# A nanobody interface on a Streptomycetaceae carrier domain

The target was a carrier domain-containing protein from Streptomycetaceae, and the sequence used may represent only one domain of it.

Target sequence: MPVTAYPGLVAFIADKAEIPIEEVDPERTLEDLSLDSLTLIEIALYIQRAYGIEVPEGDLVLGQKLSEWAAYLDERSGR

The site was largely helical. One part ran from target P7 to I21 and included the loop residues E18 and I19, while the other ran from L38 to A50. The binder was a nanobody of 121 residues, numbered sequentially rather than by an antibody scheme.

Starting design: QVQLVESGGGLVQAGGSLRLSCAASGFTISNSDSHWYRQAPGKEREWVAAIYGSRGSTHYADSVKGRFTISRDNAKNTVYLQMNSLKPEDTAVYYCNVDKKLGLGEYESYWGQGTQVTVSS

Co-folded model of the target and the binder:
């Protein structure tokens, strides 16, 4: 599933990375955006409050592509 | 006690404009992340726009970009959504959401009760 299915998440990431939302490419990782593990925690908590999806520690990591984040969320949303 | 009170919804003709307001009390929005969401009947709630943190950086969903403007008046502790060039597909209940930053990646999330926007052709 493309990252564009979660536009609020993409906007949150873009804001943390201080880049335009259009530059949040699904093939990029949080590491590629120079984001750190504190920001990973912030994103996981955002996912919980925005989508109601729990993200246990270790399920998502800085080196995963954003498309893999979208796929993770699709699987957890009952898809 | 924290409250978000939305106002400004109503019935408007296609091509028209509305300005939604979300007045916050019980906390200061200046360092908070504020969002507008909307939900049309029978559809999932969708994110519309955001204004983030002390920088006040703004972001928009593709469907509203160029037509809607989110803004914040910190002195009035209020978030706005200026909606121009309204289309029937903008018909929805619009919700204000404010995430108060608690530190170390934690947020406390507050939601308004929603305000109805109906755009007729």
């Amino acid at each position: 599933m493309p990252v564009t299915a979660y536009p609020g998440l993409v906007a949150f990431i873009a804001d943390k990375a201080e880049i335009p939302i259009e530059e949040v490419d699904p093939e990029r990782t949080l590491e590629d955006l120079s984001l750190d593990s504190l920001t990973l925690i912030e994103i996981a908590l955002y996912i919980q409050r925005a989508y109601g999806i729990e993200v246990p520690e270790g399920d998502l990591v800085l080196g995963q592509k954003l498309s893999e984040w979208a796929a993770y969320l699709d699987e957890r949303s009952g898809r | 006690q924290v409250q978000l009170v939305e106002s400004g919804g109503g019935l408007v003709q296609a091509g028209g404009s509305l300005r939604l307001s979300c007045a916050a009390s019980g906390f200061t929005i200046s360092n908070s992340d504020s969002h507008w969401y909307r939900q049309a009947p029978g559809k999932e709630r969708e994110w519309v726009a955001a204004i983030y943190g002390s920088r006040g950086s703004t972001h928009y969903a593709d469907s509203v970009k160029g037509r809607f403007t989110i803004s914040r008046d910190n002195a009035k502790n209020t978030v706005y959504l200026q909606m121009n060039s309204l289309k029937p597909e903008d018909t929805a209940v619009y919700y204000c959401n404010v995430d108060k930053k608690l530190g170390l990646g934690e947020y406390e999330s507050y939601w308004g009760q929603g305000t109805q926007v109906t755009v007729s052709s």

All structures and binding outcomes here were predictions, with no experimental measurement behind them. Each candidate was made from, and compared with, the best design up to that point, called the baseline.

## The contacts of CDR3 and CDR2

The Y107N+S109A candidate was predicted to bind the target far worse. In the baseline, binder Y107 and S109 in CDR3 both lay against target R49. The mutations removed an aromatic ring and a hydroxyl group from beside that arginine, and the model could no longer place the binder reliably.

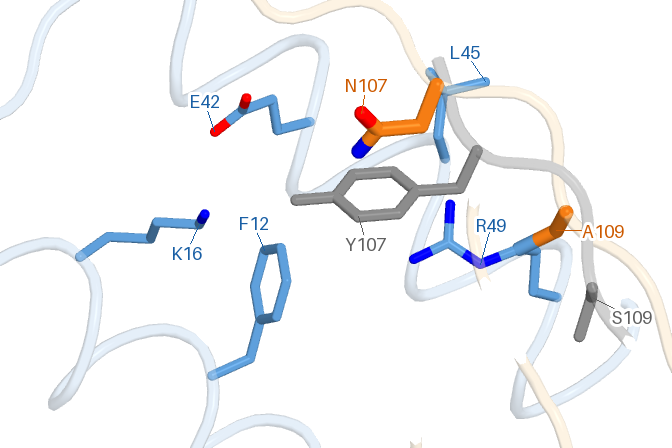
Y107N+S109A near target L45 and R49, with old side chains gray, new ones orange and target residues blue. Throughout, dashed lines are the polar contacts of just the one model drawn; the text counts only contacts that most of the models share.

With Y52T+R55H engineered into CDR2, the nanobody was expected to be a much looser partner. Binder Y52 had rested on target F12 and D15, while R55 had formed salt bridges with target D15 and E18 and a hydrogen bond to the D15 backbone. Threonine lacks the ring, and histidine is shorter than arginine and mostly uncharged, so either could explain why no dependable complex emerged.

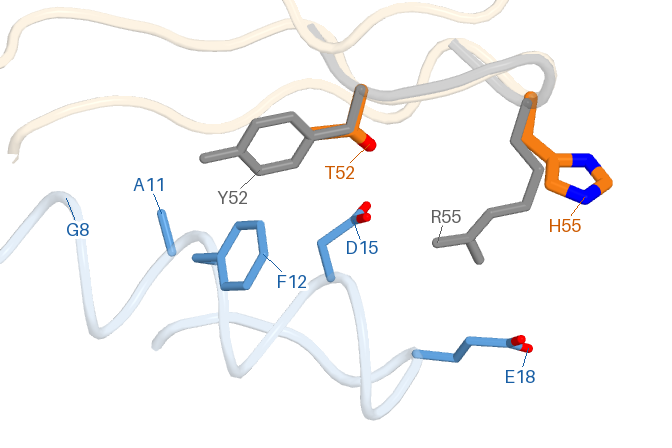
Y52T+R55H overlaid on the baseline pose, near target F12, D15 and E18.

What R55Y+S109E did was sharply reduce predicted binding. Tyrosine could not reproduce the salt bridges from binder R55 to target D15 and E18. Glutamate at binder position 109 might have paired with target R49, but the binding mode was too uncertain to show any such compensation.

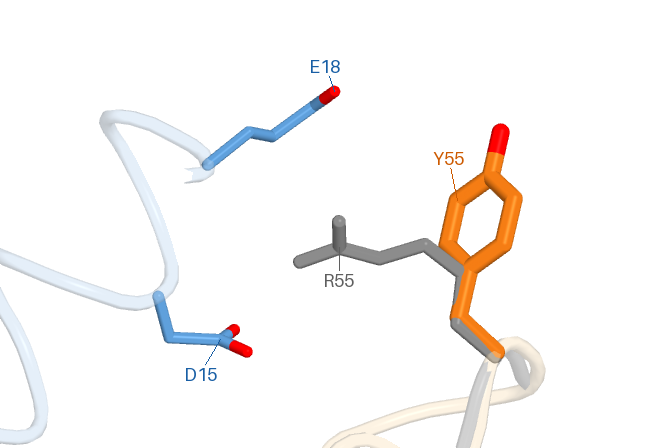
R55Y overlaid on the baseline pose, beside target D15 and E18.

When introduced into the binder, Y52F+K100I had little effect on predicted binding. Binder F52 kept the contacts with target F12 and D15 and added A11, which suggested that the tyrosine hydroxyl was dispensable. Neither lysine nor isoleucine at CDR3 position 100 engaged the target consistently. The starting design remained the baseline.

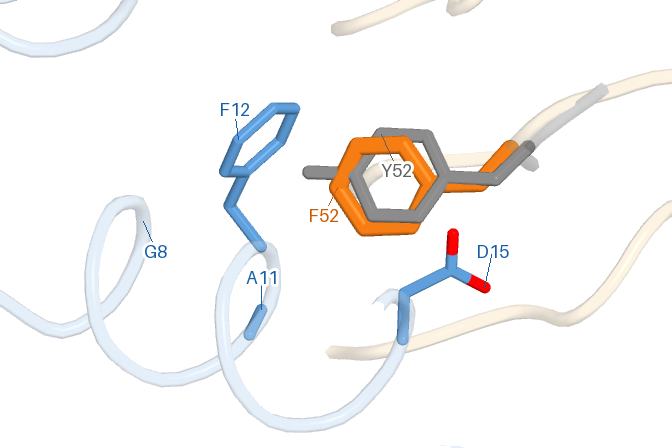
Y52F beside target G8, A11, F12 and D15.

## Around target R49 and F12

The D99P+G105D candidate bound far worse in the prediction, and its placement was unresolved. Proline removed the salt bridge between binder D99 and target R49 and would have constrained the CDR3 backbone. Binder G105 had only grazed target L38, E42 and L45, where an aspartate would probably meet hydrophobic surface and a like charge.

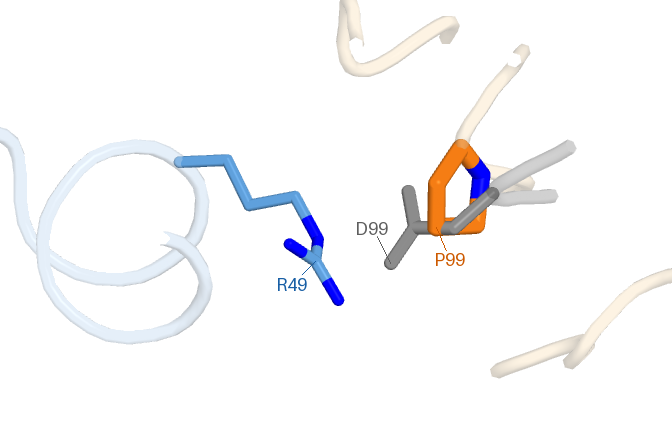
D99P overlaid on the baseline pose, beside target R49.

Carrying Y52H+L104V, the nanobody was modelled as a much weaker partner, with no trustworthy orientation. Histidine kept a ring at binder position 52, but a smaller and more polar one that may have suited target F12 poorly. Binder L104 had merely brushed target L38, although valine could also have altered the shape of CDR3.

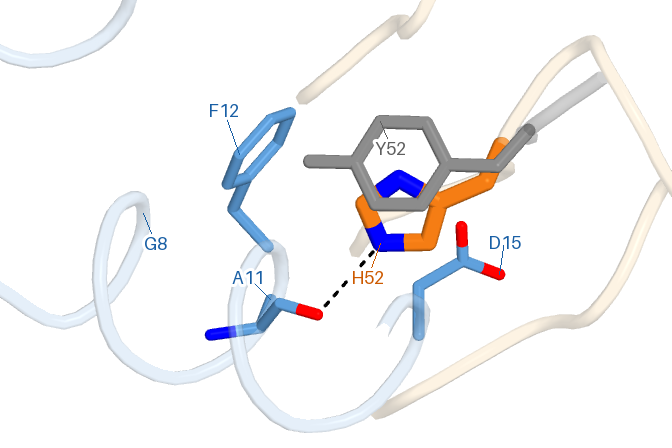
Y52H beside target A11, F12 and D15.

The effect of Y52S+K101W was a large fall in computed binding. Serine was too small to cover target F12 and D15 as binder Y52 had. Tryptophan removed the like-charge pairing of binder K101 with target K16 but added considerable bulk, and no stable arrangement was found in which to judge that exchange.

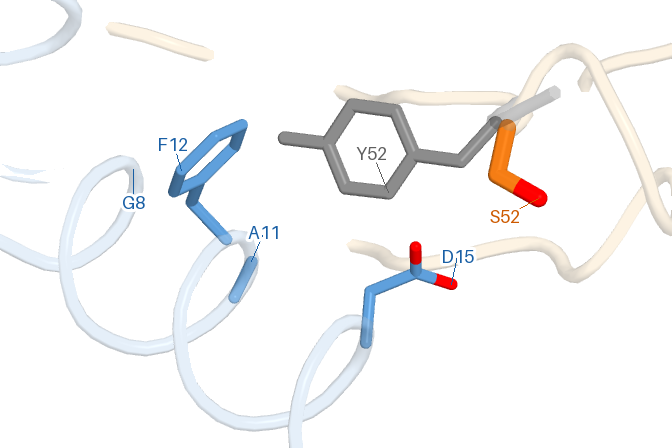
Y52S overlaid on the baseline pose, near target F12 and D15.

Introducing R55G+D99E severely impaired predicted binding and left the complex ill defined. Glycine abolished the binder side chain that had bridged to target D15 and E18. Glutamate preserved the binder's negative charge opposite target R49, though its extra methylene may have misplaced the carboxylate.

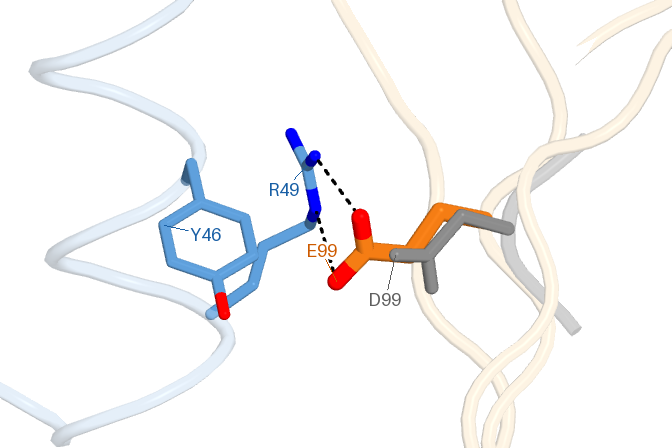
D99E beside target Y46 and R49.

For H35Y+Y52S, the prediction was again far worse binding. Binder H35 in CDR1 had made only glancing contact with target Y46, and a larger ring there did not make up for whatever serine cost at position 52. No credible pose remained to show whether the new tyrosine fitted.

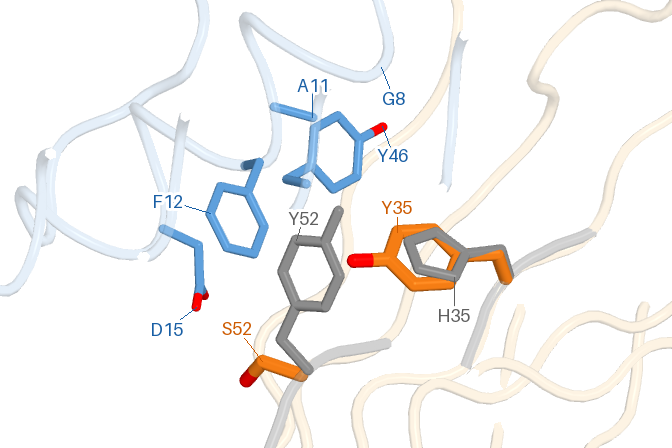
H35Y+Y52S overlaid on the baseline pose, near target F12, D15 and Y46.

Once H59K+D99W was engineered in, the target was expected to find the nanobody a much looser partner. Binder H59 in CDR2 had lain against target A11 and D15 and hydrogen-bonded to the latter. Lysine offered a complementary charge but no flat surface, while tryptophan at binder position 99 gave up the salt bridge to target R49. The resulting pose was unreliable, and the starting design was still the baseline.

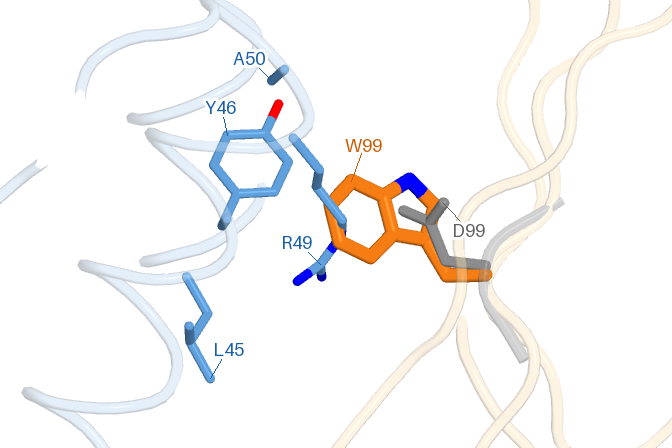
D99W overlaid on the baseline pose, near target L45, Y46, R49 and A50.

## The CDR3 loop and the CDR2 flank

What K101E+G105L did was boost predicted binding. Binder L105 settled against target L38, I41 and E42, supplying a hydrophobic side chain where glycine had hardly made contact, and binder Y107 gained a contact with target L45. Binder E101 found no lasting partner, but the like charge near target K16 was gone. Better packing and relieved repulsion could both have contributed, and this candidate became the baseline.

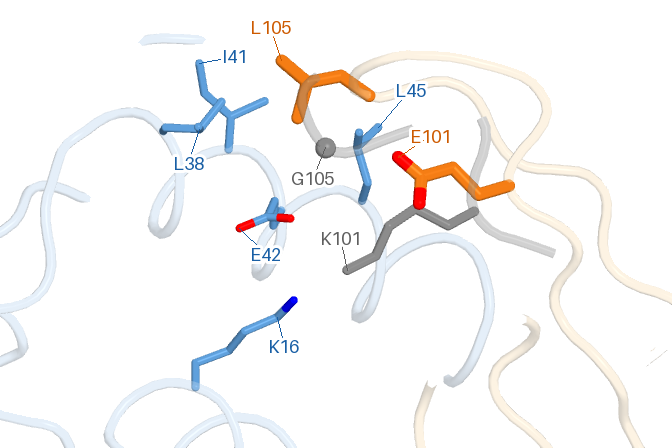
K101E+G105L near target K16, L38, I41, E42 and L45.

When added to that baseline, Y52F+H59W greatly improved predicted binding. Binder F52 again extended its contacts to target A11. Binder W59 retained the histidine's contacts with target A11 and D15 and reached further to A14 and I21, although the hydrogen bond to D15 was not seen in this model. The broad indole plausibly covered more nonpolar surface. The earlier, roughly neutral Y52F candidate pointed toward W59 as the main contributor, but neither mutation was tested alone. Both were carried forward.

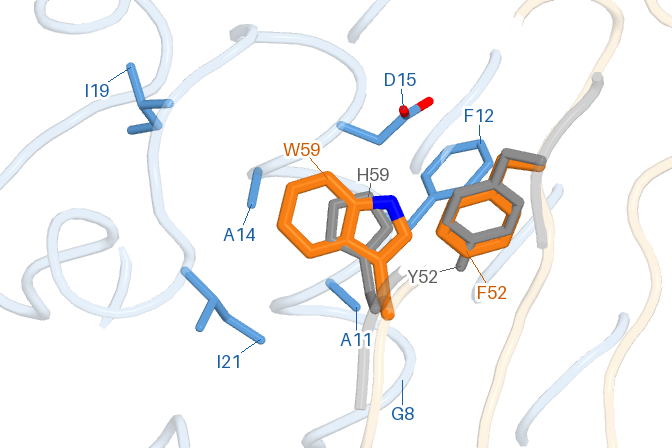
Y52F+H59W near target A11, F12, A14, D15 and I21.

The L105V+Y107F candidate was computed to bind far worse, despite its conservative chemistry. Binder L105 had been seated on target L38 and I41, which the shorter valine might not have reached. Phenylalanine kept the ring that binder Y107 had set against target L45 and R49, but lacked its hydroxyl. With the pose in doubt, neither explanation could be checked.

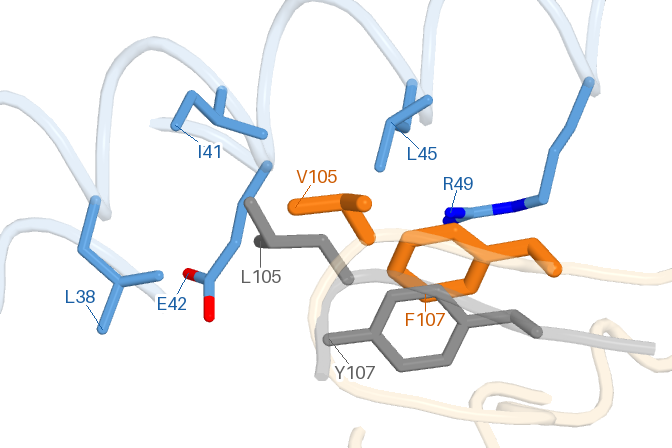
L105V+Y107F near target L38, I41, E42, L45 and R49.

With L105Q+Y107L, the nanobody was predicted to be a much looser partner and had no well-defined placement. Glutamine brought a polar amide to the hydrophobic target residues L38 and I41. Leucine at binder position 107 remained nonpolar, but offered target L45 and R49 neither a ring nor a hydroxyl.

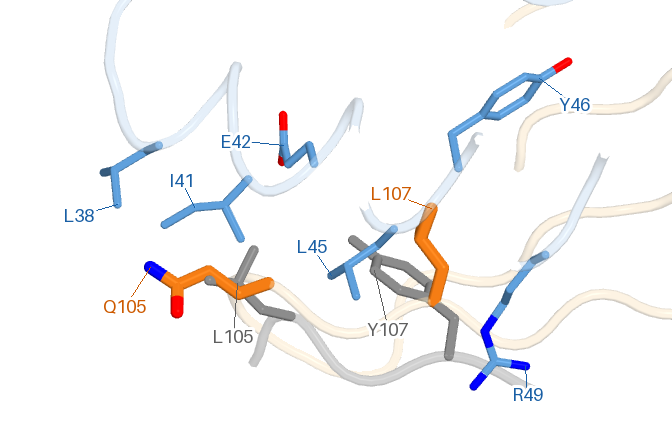
L105Q+Y107L near target L38, I41, L45 and R49.

## The surroundings of target D15 and L45

The effect of F52M+D99E was to reduce modelled binding steeply. Flexible methionine replaced the rigid binder ring that had covered target A11, F12 and D15, and glutamate again lengthened the acidic partner of target R49. The model did not settle on a pose, consistent with either position depending on side-chain shape.

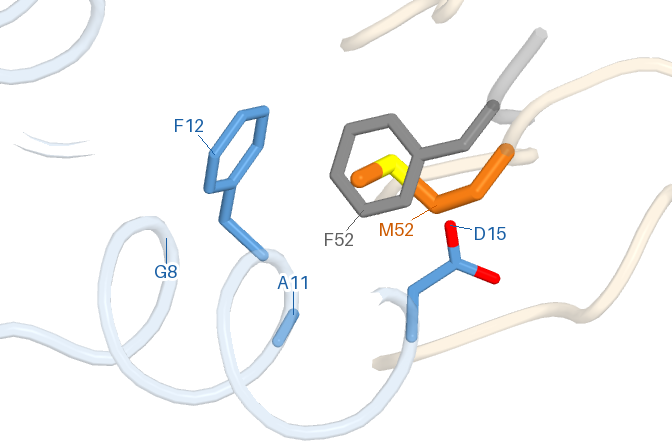
F52M beside target A11, F12 and D15.

When introduced into the binder, S57K+K100V improved predicted binding. The contacts did not explain the gain. Binder S57 in CDR2 had hydrogen-bonded to target D15, whereas K57 only skirted it, and position 100 had no persistent target contact before or after. A positive charge nearer the acidic patch, or an effect of valine on CDR3 conformation, might have been responsible. This candidate became the baseline.

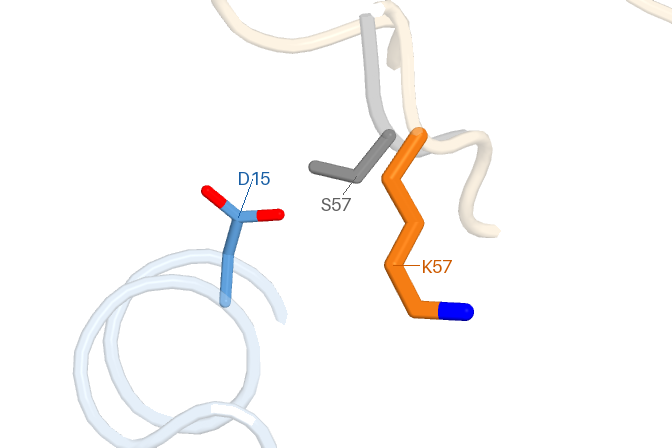
S57K beside target D15.

The F52L+Y107T candidate bound far worse in the calculation, with no convincing pose. Leucine removed the binder's aromatic surface from target A11, F12 and D15. In this baseline, binder Y107 hydrogen-bonded to target E42 as well as resting on L45 and R49, and the hydroxyl of the much shorter threonine was unlikely to reach as far.

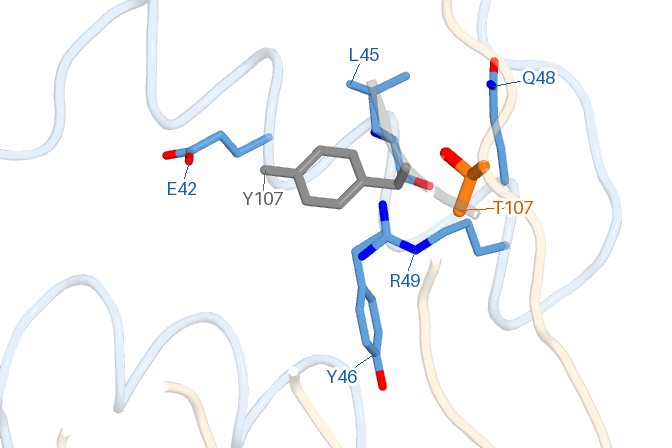
Y107T overlaid on the baseline pose, near target E42, L45 and R49.

With W59H+L105G, which restored two starting residues, the nanobody was expected to be a far looser partner. Binder W59 had spanned target A11, A14, D15 and I21, now with a hydrogen bond to D15, and L105 had covered target L38, I41 and L45. Shrinking both probably weakened the two parts of the site together. The contacts did not explain why the pose became uncertain when the starting design had tolerated the same residues.

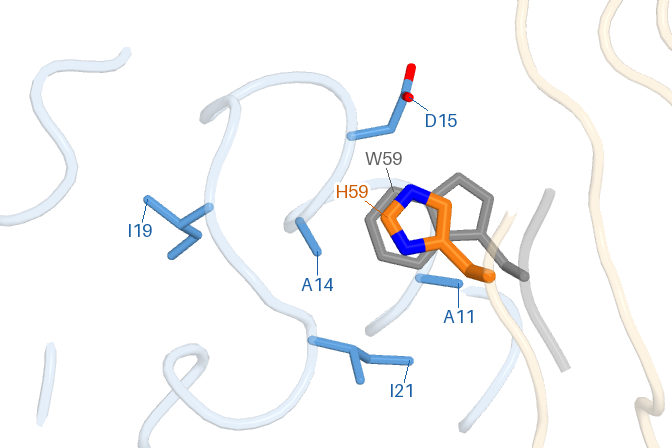
W59H beside target A11, A14, D15, I19 and I21.

## What the target wants from a binder

The best design combined Y52F+S57K+H59W+K100V+K101E+G105L. It was predicted to bind far better than the starting design, and its interface was modelled with confidence.

Final design: QVQLVESGGGLVQAGGSLRLSCAASGFTISNSDSHWYRQAPGKEREWVAAIFGSRGKTWYADSVKGRFTISRDNAKNTVYLQMNSLKPEDTAVYYCNVDVELGLLEYESYWGQGTQVTVSS

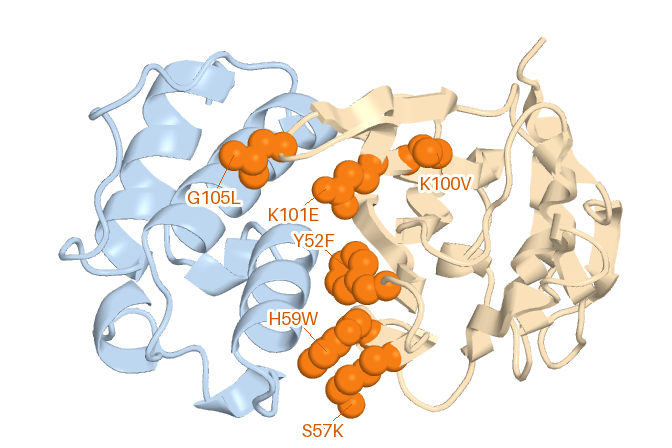
The whole final complex, with the target pale blue, the binder pale orange and side chains that differ from the start as orange spheres.

On the first part of the site, the predictions favored a six-membered aromatic ring at binder position 52 against target F12, tryptophan at 59 across target A11, A14, D15 and I21, and arginine at 55 opposite target E18. On the second, they favored leucine at binder position 105 against target L38, I41 and L45, tyrosine at 107 engaging target E42, L45 and R49, and aspartate at 99 paired with R49.

Unchanged binder residues completed the modelled interface. Framework W47 lay on target P7, G8 and A11, and framework R45 hydrogen-bonded to the backbone of target A50. Binder H35 met target Y46, and binder S109 met target R49. The binder's K57, V100 and E101 accompanied predicted gains without clear direct contacts.

The predictions disfavored smaller or non-aromatic residues at binder position 52, short or polar ones in place of L105, and every replacement tried for R55, D99 or Y107, even conservative ones. Because all mutations came in pairs, these preferences were inferences from recurring patterns rather than the effects of isolated changes.